The starting design is a nanobody that sits against a mixed patch of helix and loop on its target, methylated-DNA--[protein]-cysteine S-methyltransferase.

Target: MARELRSKSFDEKVWLKLKEIPYGRVTTYKAIAIALGKPNAARAVGNACRKNPSAPDVPCHRVVKSNGGLGGYAKGPKRKKLLLQSEGVEIKNGVVENFYKILLKPRHI

Starting nanobody: QVQLVESGGGLVQAEGSLRLSCLVSGDVSNLNIVGWYRQAPGKQREFVARIDVLGDKDYADSVRGRFTISKDNSKKTLYLQMGSLQPEDTAVYYCRLAYRRDYWGQGTQVTVSS

Here is the predicted structure of the unmutated complex.
């Protein structure tokens, strides 16, 4: 039993958290860092998202900056914008509209 | 209600071909992100092919060059043309639609005999 509960890498923990973000919702790099118990690791979360080997099935496109700006995406910014728009997320001038209404807080991830 | 139904599976000899179809019914205006996945006995479900939001096709390395994904939006149908089939392709094949949420079919069995 205990041997089967191996410690996952930081990147793997991030990718597991990404799976918790529902369709049509977003969270932030900071919120994921907080949810992982490493509140100062937002940049490392961003790096893990860029390394996501299973985009878009593991939805790193749903992670945005704390100000609602889109940030990067493993398959480029154009695909990130279109994926979010296909999920009903409105984006204007590179920023998520109605950000506070669709934002998931750390405890919900 | 959105429903996905796969068809076209069956038993085929190695090096043979099959064409899978996935009919999407319900309140869906466009096939946004669509794909095929498969699950062999005792293994995790794995990605096979997808058409992304820009219309680009992506394939797992194990099937690239042998399988072709396509869609017909007017018929609300997703296809997988499978050629040069090998016993390792034996699996239940599932179609997937990402349209406001993830929708999955019940799967169709593909069995490739040596």
């Amino acid at each position: 039993m205990a041997r089967e509960l191996r410690s996952k890498s930081f990147d793997e923990k991030v990718w597991l958290k990404l799976k918790e973000i529902p369709y049509g919702r977003v969270t932030t790099y900071k919120a994921i860092a907080i949810a992982l118990g490493k509140p100062n690791a937002a940049r490392a979360v961003g790096n893990a998202c860029r390394k996501n080997p299973s985009a878009p099935d593991v939805p790193c496109h749903r992670v945005v900056k704390s100000n609602g700006g889109l940030g990067g995406y493993a398959k480029g910014p154009k695909r990130k914008k279109l994926l979010l728009q296909s999920e009903g997320v409105e984006i204007k001038n590179g920023v998520v509209e109605n950000f506070y209404k669709i934002l998931l807080k750390p405890r919900h991830i | 209600q959105v429903q996905l139904v796969e068809s076209g599976g069956g038993l085929v000899q190695a090096e043979g071909s099959l064409r899978l179809s996935c009919l999407v019914s319900g309140d869906v205006s466009n096939l946004n992100i669509v794909g095929w996945y498969r699950q062999a006995p005792g293994k995790q479900r794995e990605f096979v092919a997808r058409i992304d939001v820009l219309g680009d096709k992506d394939y797992a390395d194990s099937v690239r060059g042998r399988f072709t994904i396509s869609k017909d939006n007017s018929k609300k149908t997703l296809y997988l043309q499978m050629g040069s089939l090998q016993p390792e392709d034996t699996a239940v094949y599932y179609c997937r639609l990402a349209y406001r949420r993830d929708y999955w079919g019940q799967g169709t069995q593909v069995t490739v005999s040596s």

Residues are numbered sequentially along each chain, without an antibody numbering scheme. The binder's CDR2 lays hydrophobic side chains against the target's helical Leu82 and Leu83, and pairs acids with its Lys75 and Arg79. The binder's Tyr37, Arg50 and Arg96 converge on target Asp57, while CDR3 runs past target Tyr23. All structures and binding changes here come from a model's predictions, not from measurements. Each variant is compared with the reference, the best design so far.

I33H replaces a CDR1 isoleucine that rests on target Leu83. Introduce it and what you get is a predicted decline in binding. The model finds no convincing pose, perhaps because the starting interface relies on that hydrophobic contact.

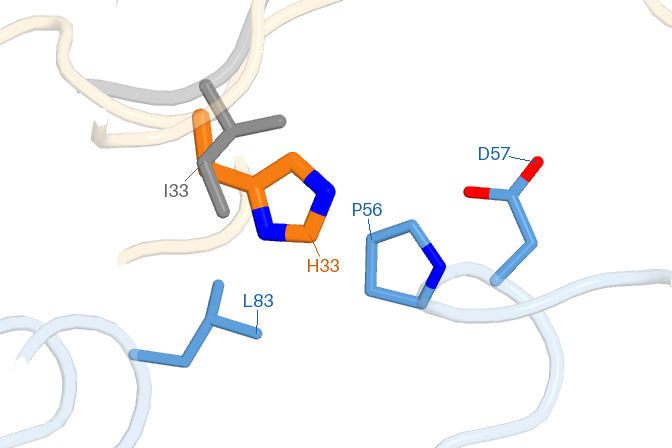
I33H near target Pro56, Asp57 and Leu83, with the old side chain gray, the new one orange and target residues blue. The close-ups each come from a single predicted structure, whose polar contacts are dashed; the description keeps to bonds found in a majority of the models.

V53T changes a CDR2 valine nestled against target Leu82 and Leu83. With it, the binder is expected to hold the target less firmly. The pose becomes uncertain. Threonine keeps valine's shape but trades a methyl for a hydroxyl, probably a poor match for two leucines.

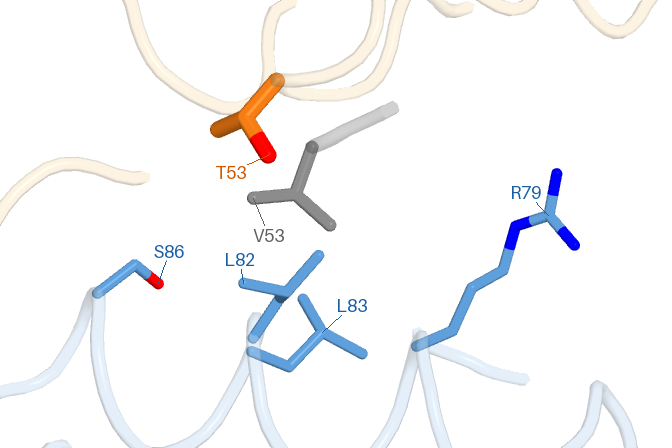
V53T, overlaid on the reference pose, with target Arg79, Leu82, Leu83 and Ser86.

L54N/R96K alters a CDR2 leucine lying across target Lys78, Arg79 and Leu82, and the CDR3 arginine paired with target Asp57. From what the model says, this likely diminishes binding. No reliable complex emerges, and either the lost hydrophobic surface or the altered charged group could be responsible.

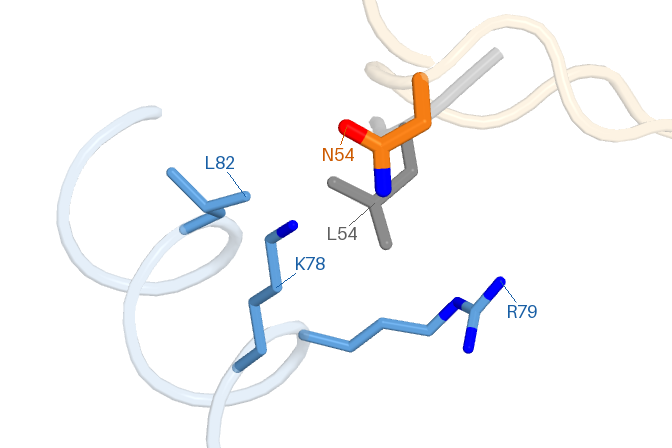
L54N, overlaid on the reference pose, with target Lys78, Arg79 and Leu82.

In D56E/R100Y, the old aspartate forms a salt bridge with target Arg79, and the old arginine hydrogen-bonds to target Tyr23 through its backbone. The variant is predicted to reduce affinity. With no dependable pose, the longer acid and the new ring cannot be judged separately.

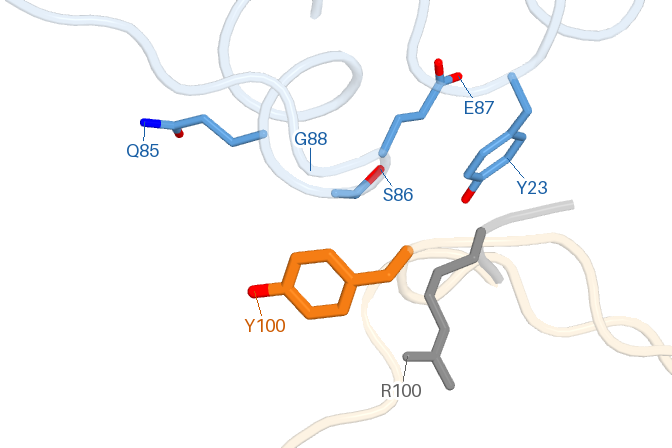
R100Y with target Tyr23 and the stretch from Gln85 to Gly88.

A98D replaces a CDR3 alanine that only grazes target Tyr23. What it produces is weaker predicted binding. The model cannot place the binder with confidence; a charge here may be costly to bury.

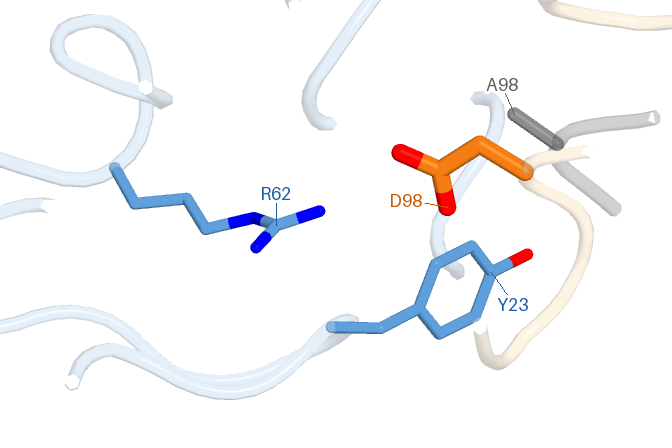
A98D with target Tyr23 and Arg62.

V53L/L54Y enlarges both CDR2 residues that cover target Leu82 and its neighbors. The result is a decline in computed binding. The docking is unresolved, and although extra bulk could crowd the helix, neither replacement can be singled out.

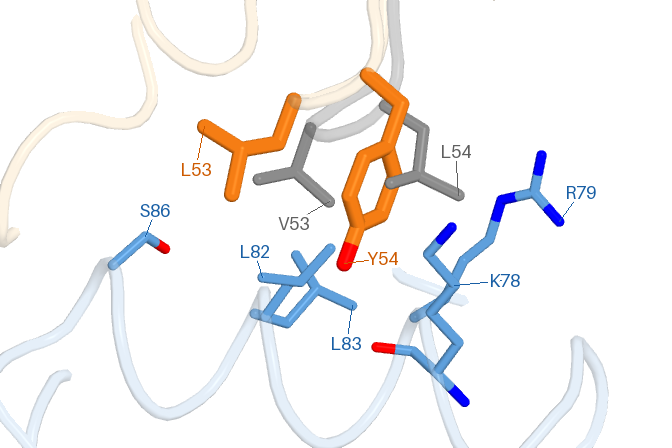
V53L/L54Y, overlaid on the reference pose, with target Lys78, Arg79, Leu82, Leu83 and Ser86.

N32D/D102S changes a CDR1 asparagine brushing target Ser86 and a CDR3 aspartate brushing target Tyr23. The modelled binder holds the target less firmly. It has no settled pose, which such faint contacts do not explain.

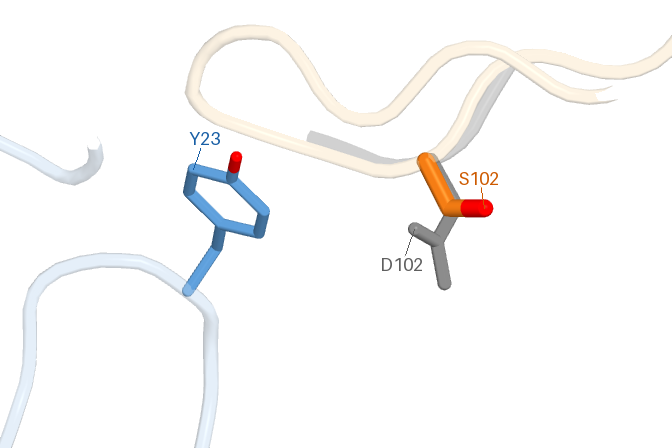
D102S, overlaid on the reference pose, beside target Tyr23.

R50F removes a CDR2 arginine that leans on target Pro56 and pairs with Asp57, but also lies near the target's positive Lys75. The model says this likely diminishes binding. No trustworthy pose remains, suggesting that the salt bridge is worth more than relief from the neighboring charge.

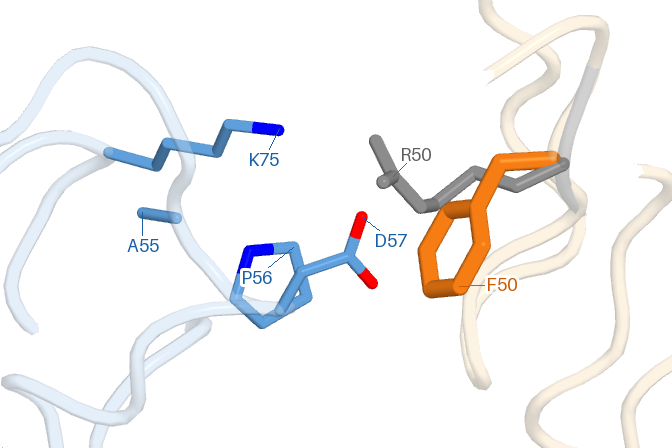
R50F, overlaid on the reference pose, with target Ala55, Pro56, Asp57 and Lys75.

R101Y replaces a CDR3 arginine in glancing contact with target Tyr23. This is computed to be an affinity-reducing change. The binder's placement becomes doubtful, for reasons the old contact does not reveal.

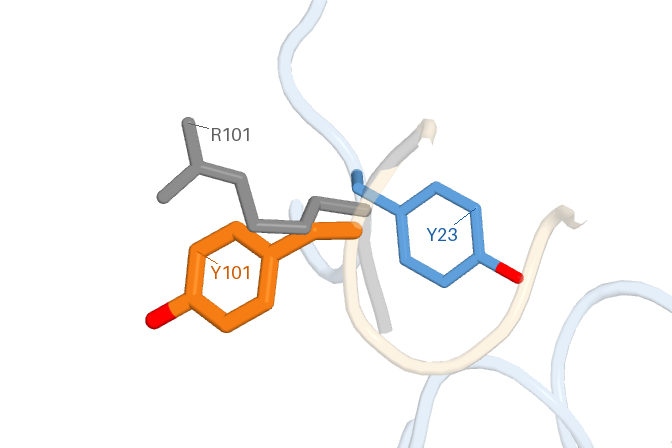
R101Y, overlaid on the reference pose, beside target Tyr23.

D52E lengthens a CDR2 acid that forms a salt bridge with target Arg79. It produces tighter predicted binding. Glu52 pairs with both Arg79 and Lys75 on the target, so the extra methylene seems to bring a second positive charge within reach. This variant becomes the reference.

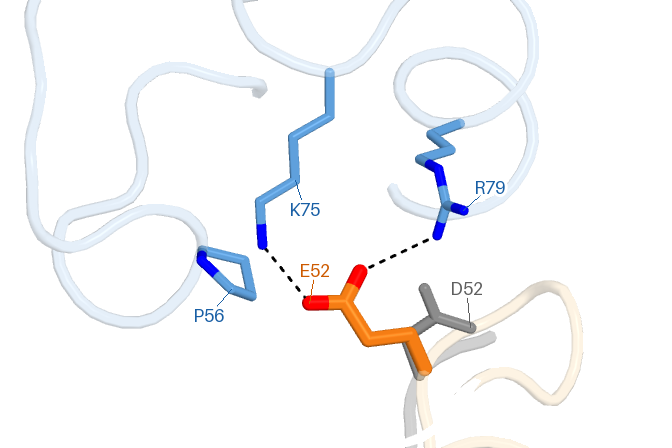
D52E with target Pro56, Lys75 and Arg79.

A98S adds a hydroxyl to the alanine at the edge of target Tyr23. Introduce it and predicted binding improves. Ser98 sits against Tyr23 and hydrogen-bonds to both it and target Ser86, plausibly tying CDR3 to a loop and a helix at once. The replacement is kept, even though binder Arg96 now lies near the target's like-charged Arg62.

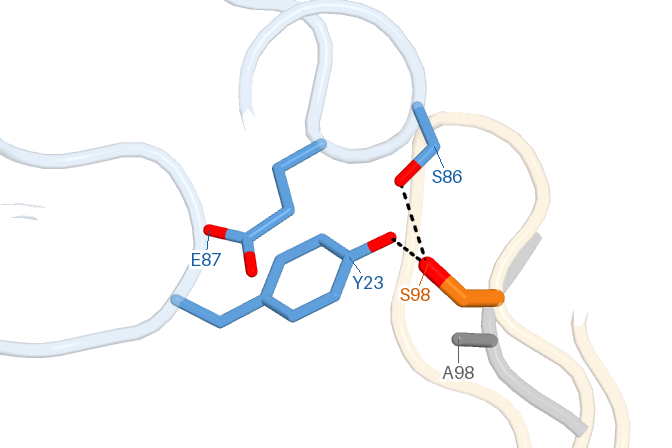
A98S with target Tyr23, Ser86 and Glu87.

D58E/D102E extends two acids: in the current reference, Asp58 of CDR2 only skims target Lys75, while Asp102 rests on target Tyr23. With both, the binder is expected to hold the target more firmly. Glu58 forms a salt bridge with Lys75, Glu102 stays against Tyr23, and binder Arg96 loses its bridge to target Asp57. The longer reach at 58 may explain the gain, but it is not tested alone. Both carry forward.

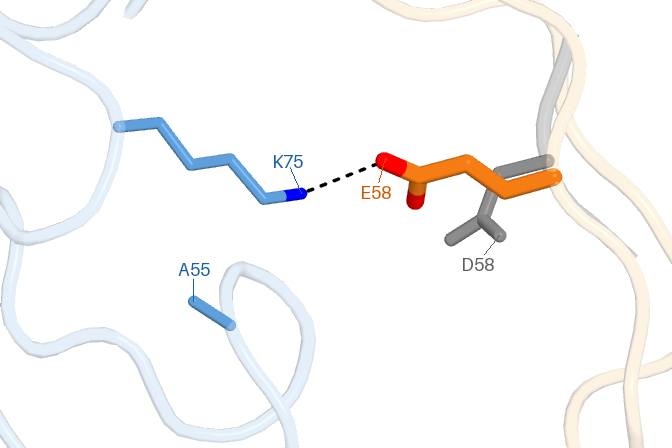
D58E with target Ala55 and Lys75.

S98T adds a methyl to the serine bonded to target Tyr23 and Ser86. From what the model says, it likely diminishes binding sharply. Thr98 still touches Tyr23 but makes neither hydrogen bond, perhaps because branching misdirects its hydroxyl. Binder Arg96 regains target Asp57 and moves clear of Arg62, and binder Arg100 and Arg101 pick up contacts with Tyr23, yet these do not compensate.

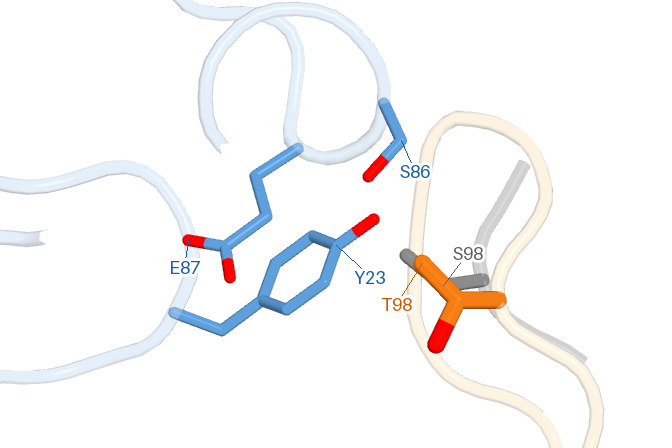
S98T with target Tyr23, Ser86 and Glu87.

E52L/S98N replaces the glutamate now paired with target Lys75, along with the same hydrogen-bonding serine. The variant is predicted to reduce affinity greatly. No credible pose is found. Losing the charge or enlarging residue 98 could each be to blame.

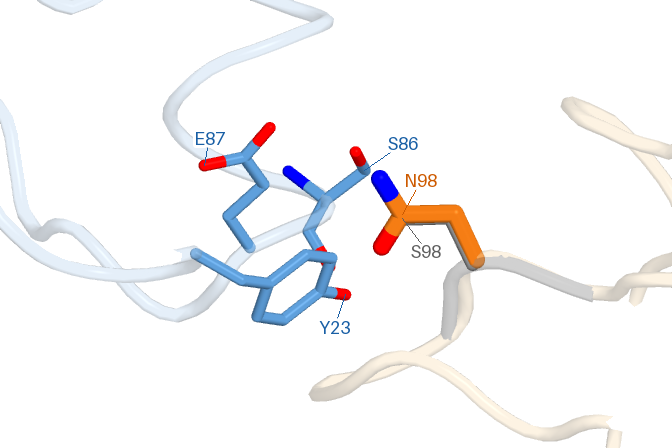
S98N, overlaid on the reference pose, with target Tyr23, Ser86 and Glu87.

I33H/L54M changes an isoleucine that by now only brushes target Leu83 and Ser86, and the leucine spanning target Lys78, Arg79 and Leu82. What the pair produces is tighter modelled binding. Met54 covers the same three residues, while His33 lightly touches target Pro56, Leu83 and Ser86. Binder Glu52 gives up its bridge to target Lys75 and settles against Arg79, which binder Val53 leaves.

Flexible methionine may fit the helix better, and histidine may be tolerated now that position 33 contributes little contact, but their effects are not separated. Both join the reference, although I33H alone set the starting design back.

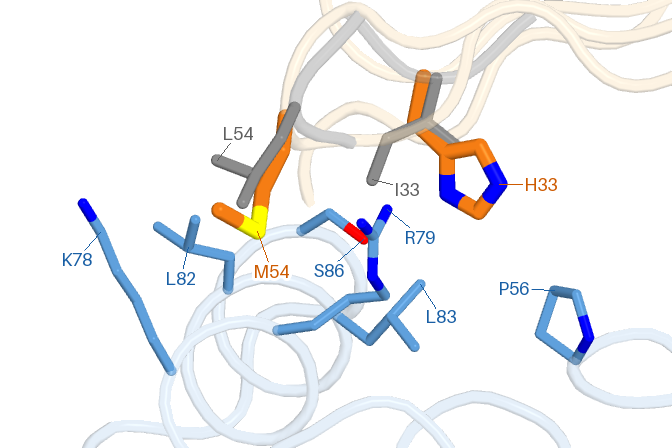
I33H/L54M with target Pro56, Lys78, Arg79, Leu82, Leu83 and Ser86.

V34I/S98Y alters a CDR1 valine with no lasting target contact and the serine bonded to target Tyr23 and Ser86, including the latter's backbone. Introduce the pair and you get a steep decline in predicted binding. Tyr98 lies against Tyr23 without those hydrogen bonds, even as binder Glu52 and Arg96 recover their bridges to target Lys75 and Asp57. The pattern echoes S98T, though V34I may contribute.

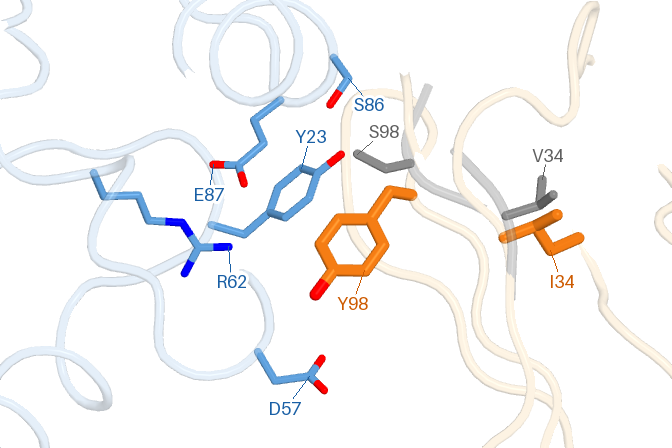
V34I/S98Y with target Tyr23, Asp57, Arg62, Ser86 and Glu87.

D56L/E58Q neutralizes the CDR2 acids paired with target Arg79 and Lys75, respectively. The binder is computed to hold the target far less firmly. Both bridges vanish: Leu56 merely skims Lys75, and Gln58 grazes target Ala55 and Pro56. Binder Tyr37 also lets go of target Asp57, and Glu52 no longer lies against Arg79, suggesting that the two acids together help position the wider interface.

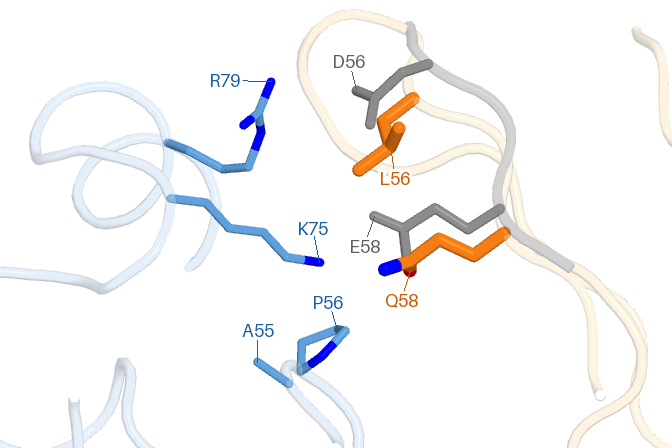
D56L/E58Q with target Ala55, Pro56, Lys75 and Arg79.

The best design overall carries I33H/D52E/L54M/D58E/A98S/D102E. It has a confidently modelled interface and is predicted to bind far better than the start.

Final nanobody: QVQLVESGGGLVQAEGSLRLSCLVSGDVSNLNHVGWYRQAPGKQREFVARIEVMGDKEYADSVRGRFTISKDNSKKTLYLQMGSLQPEDTAVYYCRLSYRREYWGQGTQVTVSS

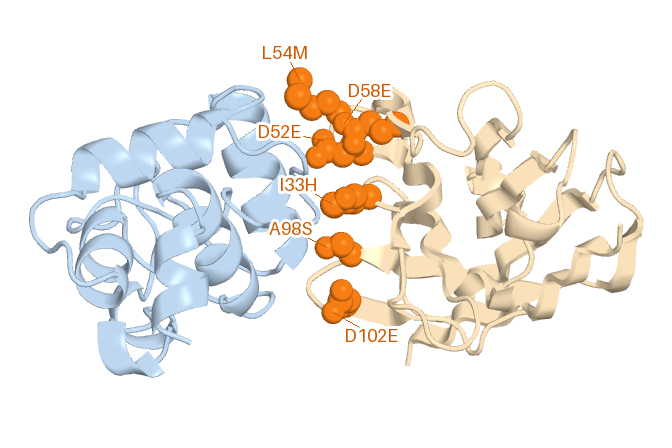
The final complex, with the target pale blue, the binder pale orange and side chains that differ from the start as orange spheres.

Against this target, the predictions favor an acidic CDR2 around a compact hydrophobic center. Binder Glu52 and Asp56 pair with target Arg79, and Glu58 reaches target Lys75. Binder Val53 and Met54 cover the helix around target Leu82, while Tyr37 and Arg50 hold target Asp57. In CDR3, the preference is for a small, unbranched serine at 98, linking target Tyr23 and Ser86. Around it, the binder's Arg100 backbone bonds to Ser86, its Arg101 backbone bonds to Tyr23, and Glu102 rests on that ring.

The predictions argue against neutralizing the CDR2 acids, putting polar groups into the 53–54 pair or enlarging both, trading Arg50 or Arg101 for an aromatic ring, and placing charge, branching or bulk at 98. Several of these warnings rest on paired replacements. The model is more forgiving at binder Arg96: the best design lacks its salt bridge to target Asp57, and the variants that restore it while losing the hydrogen bonds at 98 are predicted to bind far more weakly.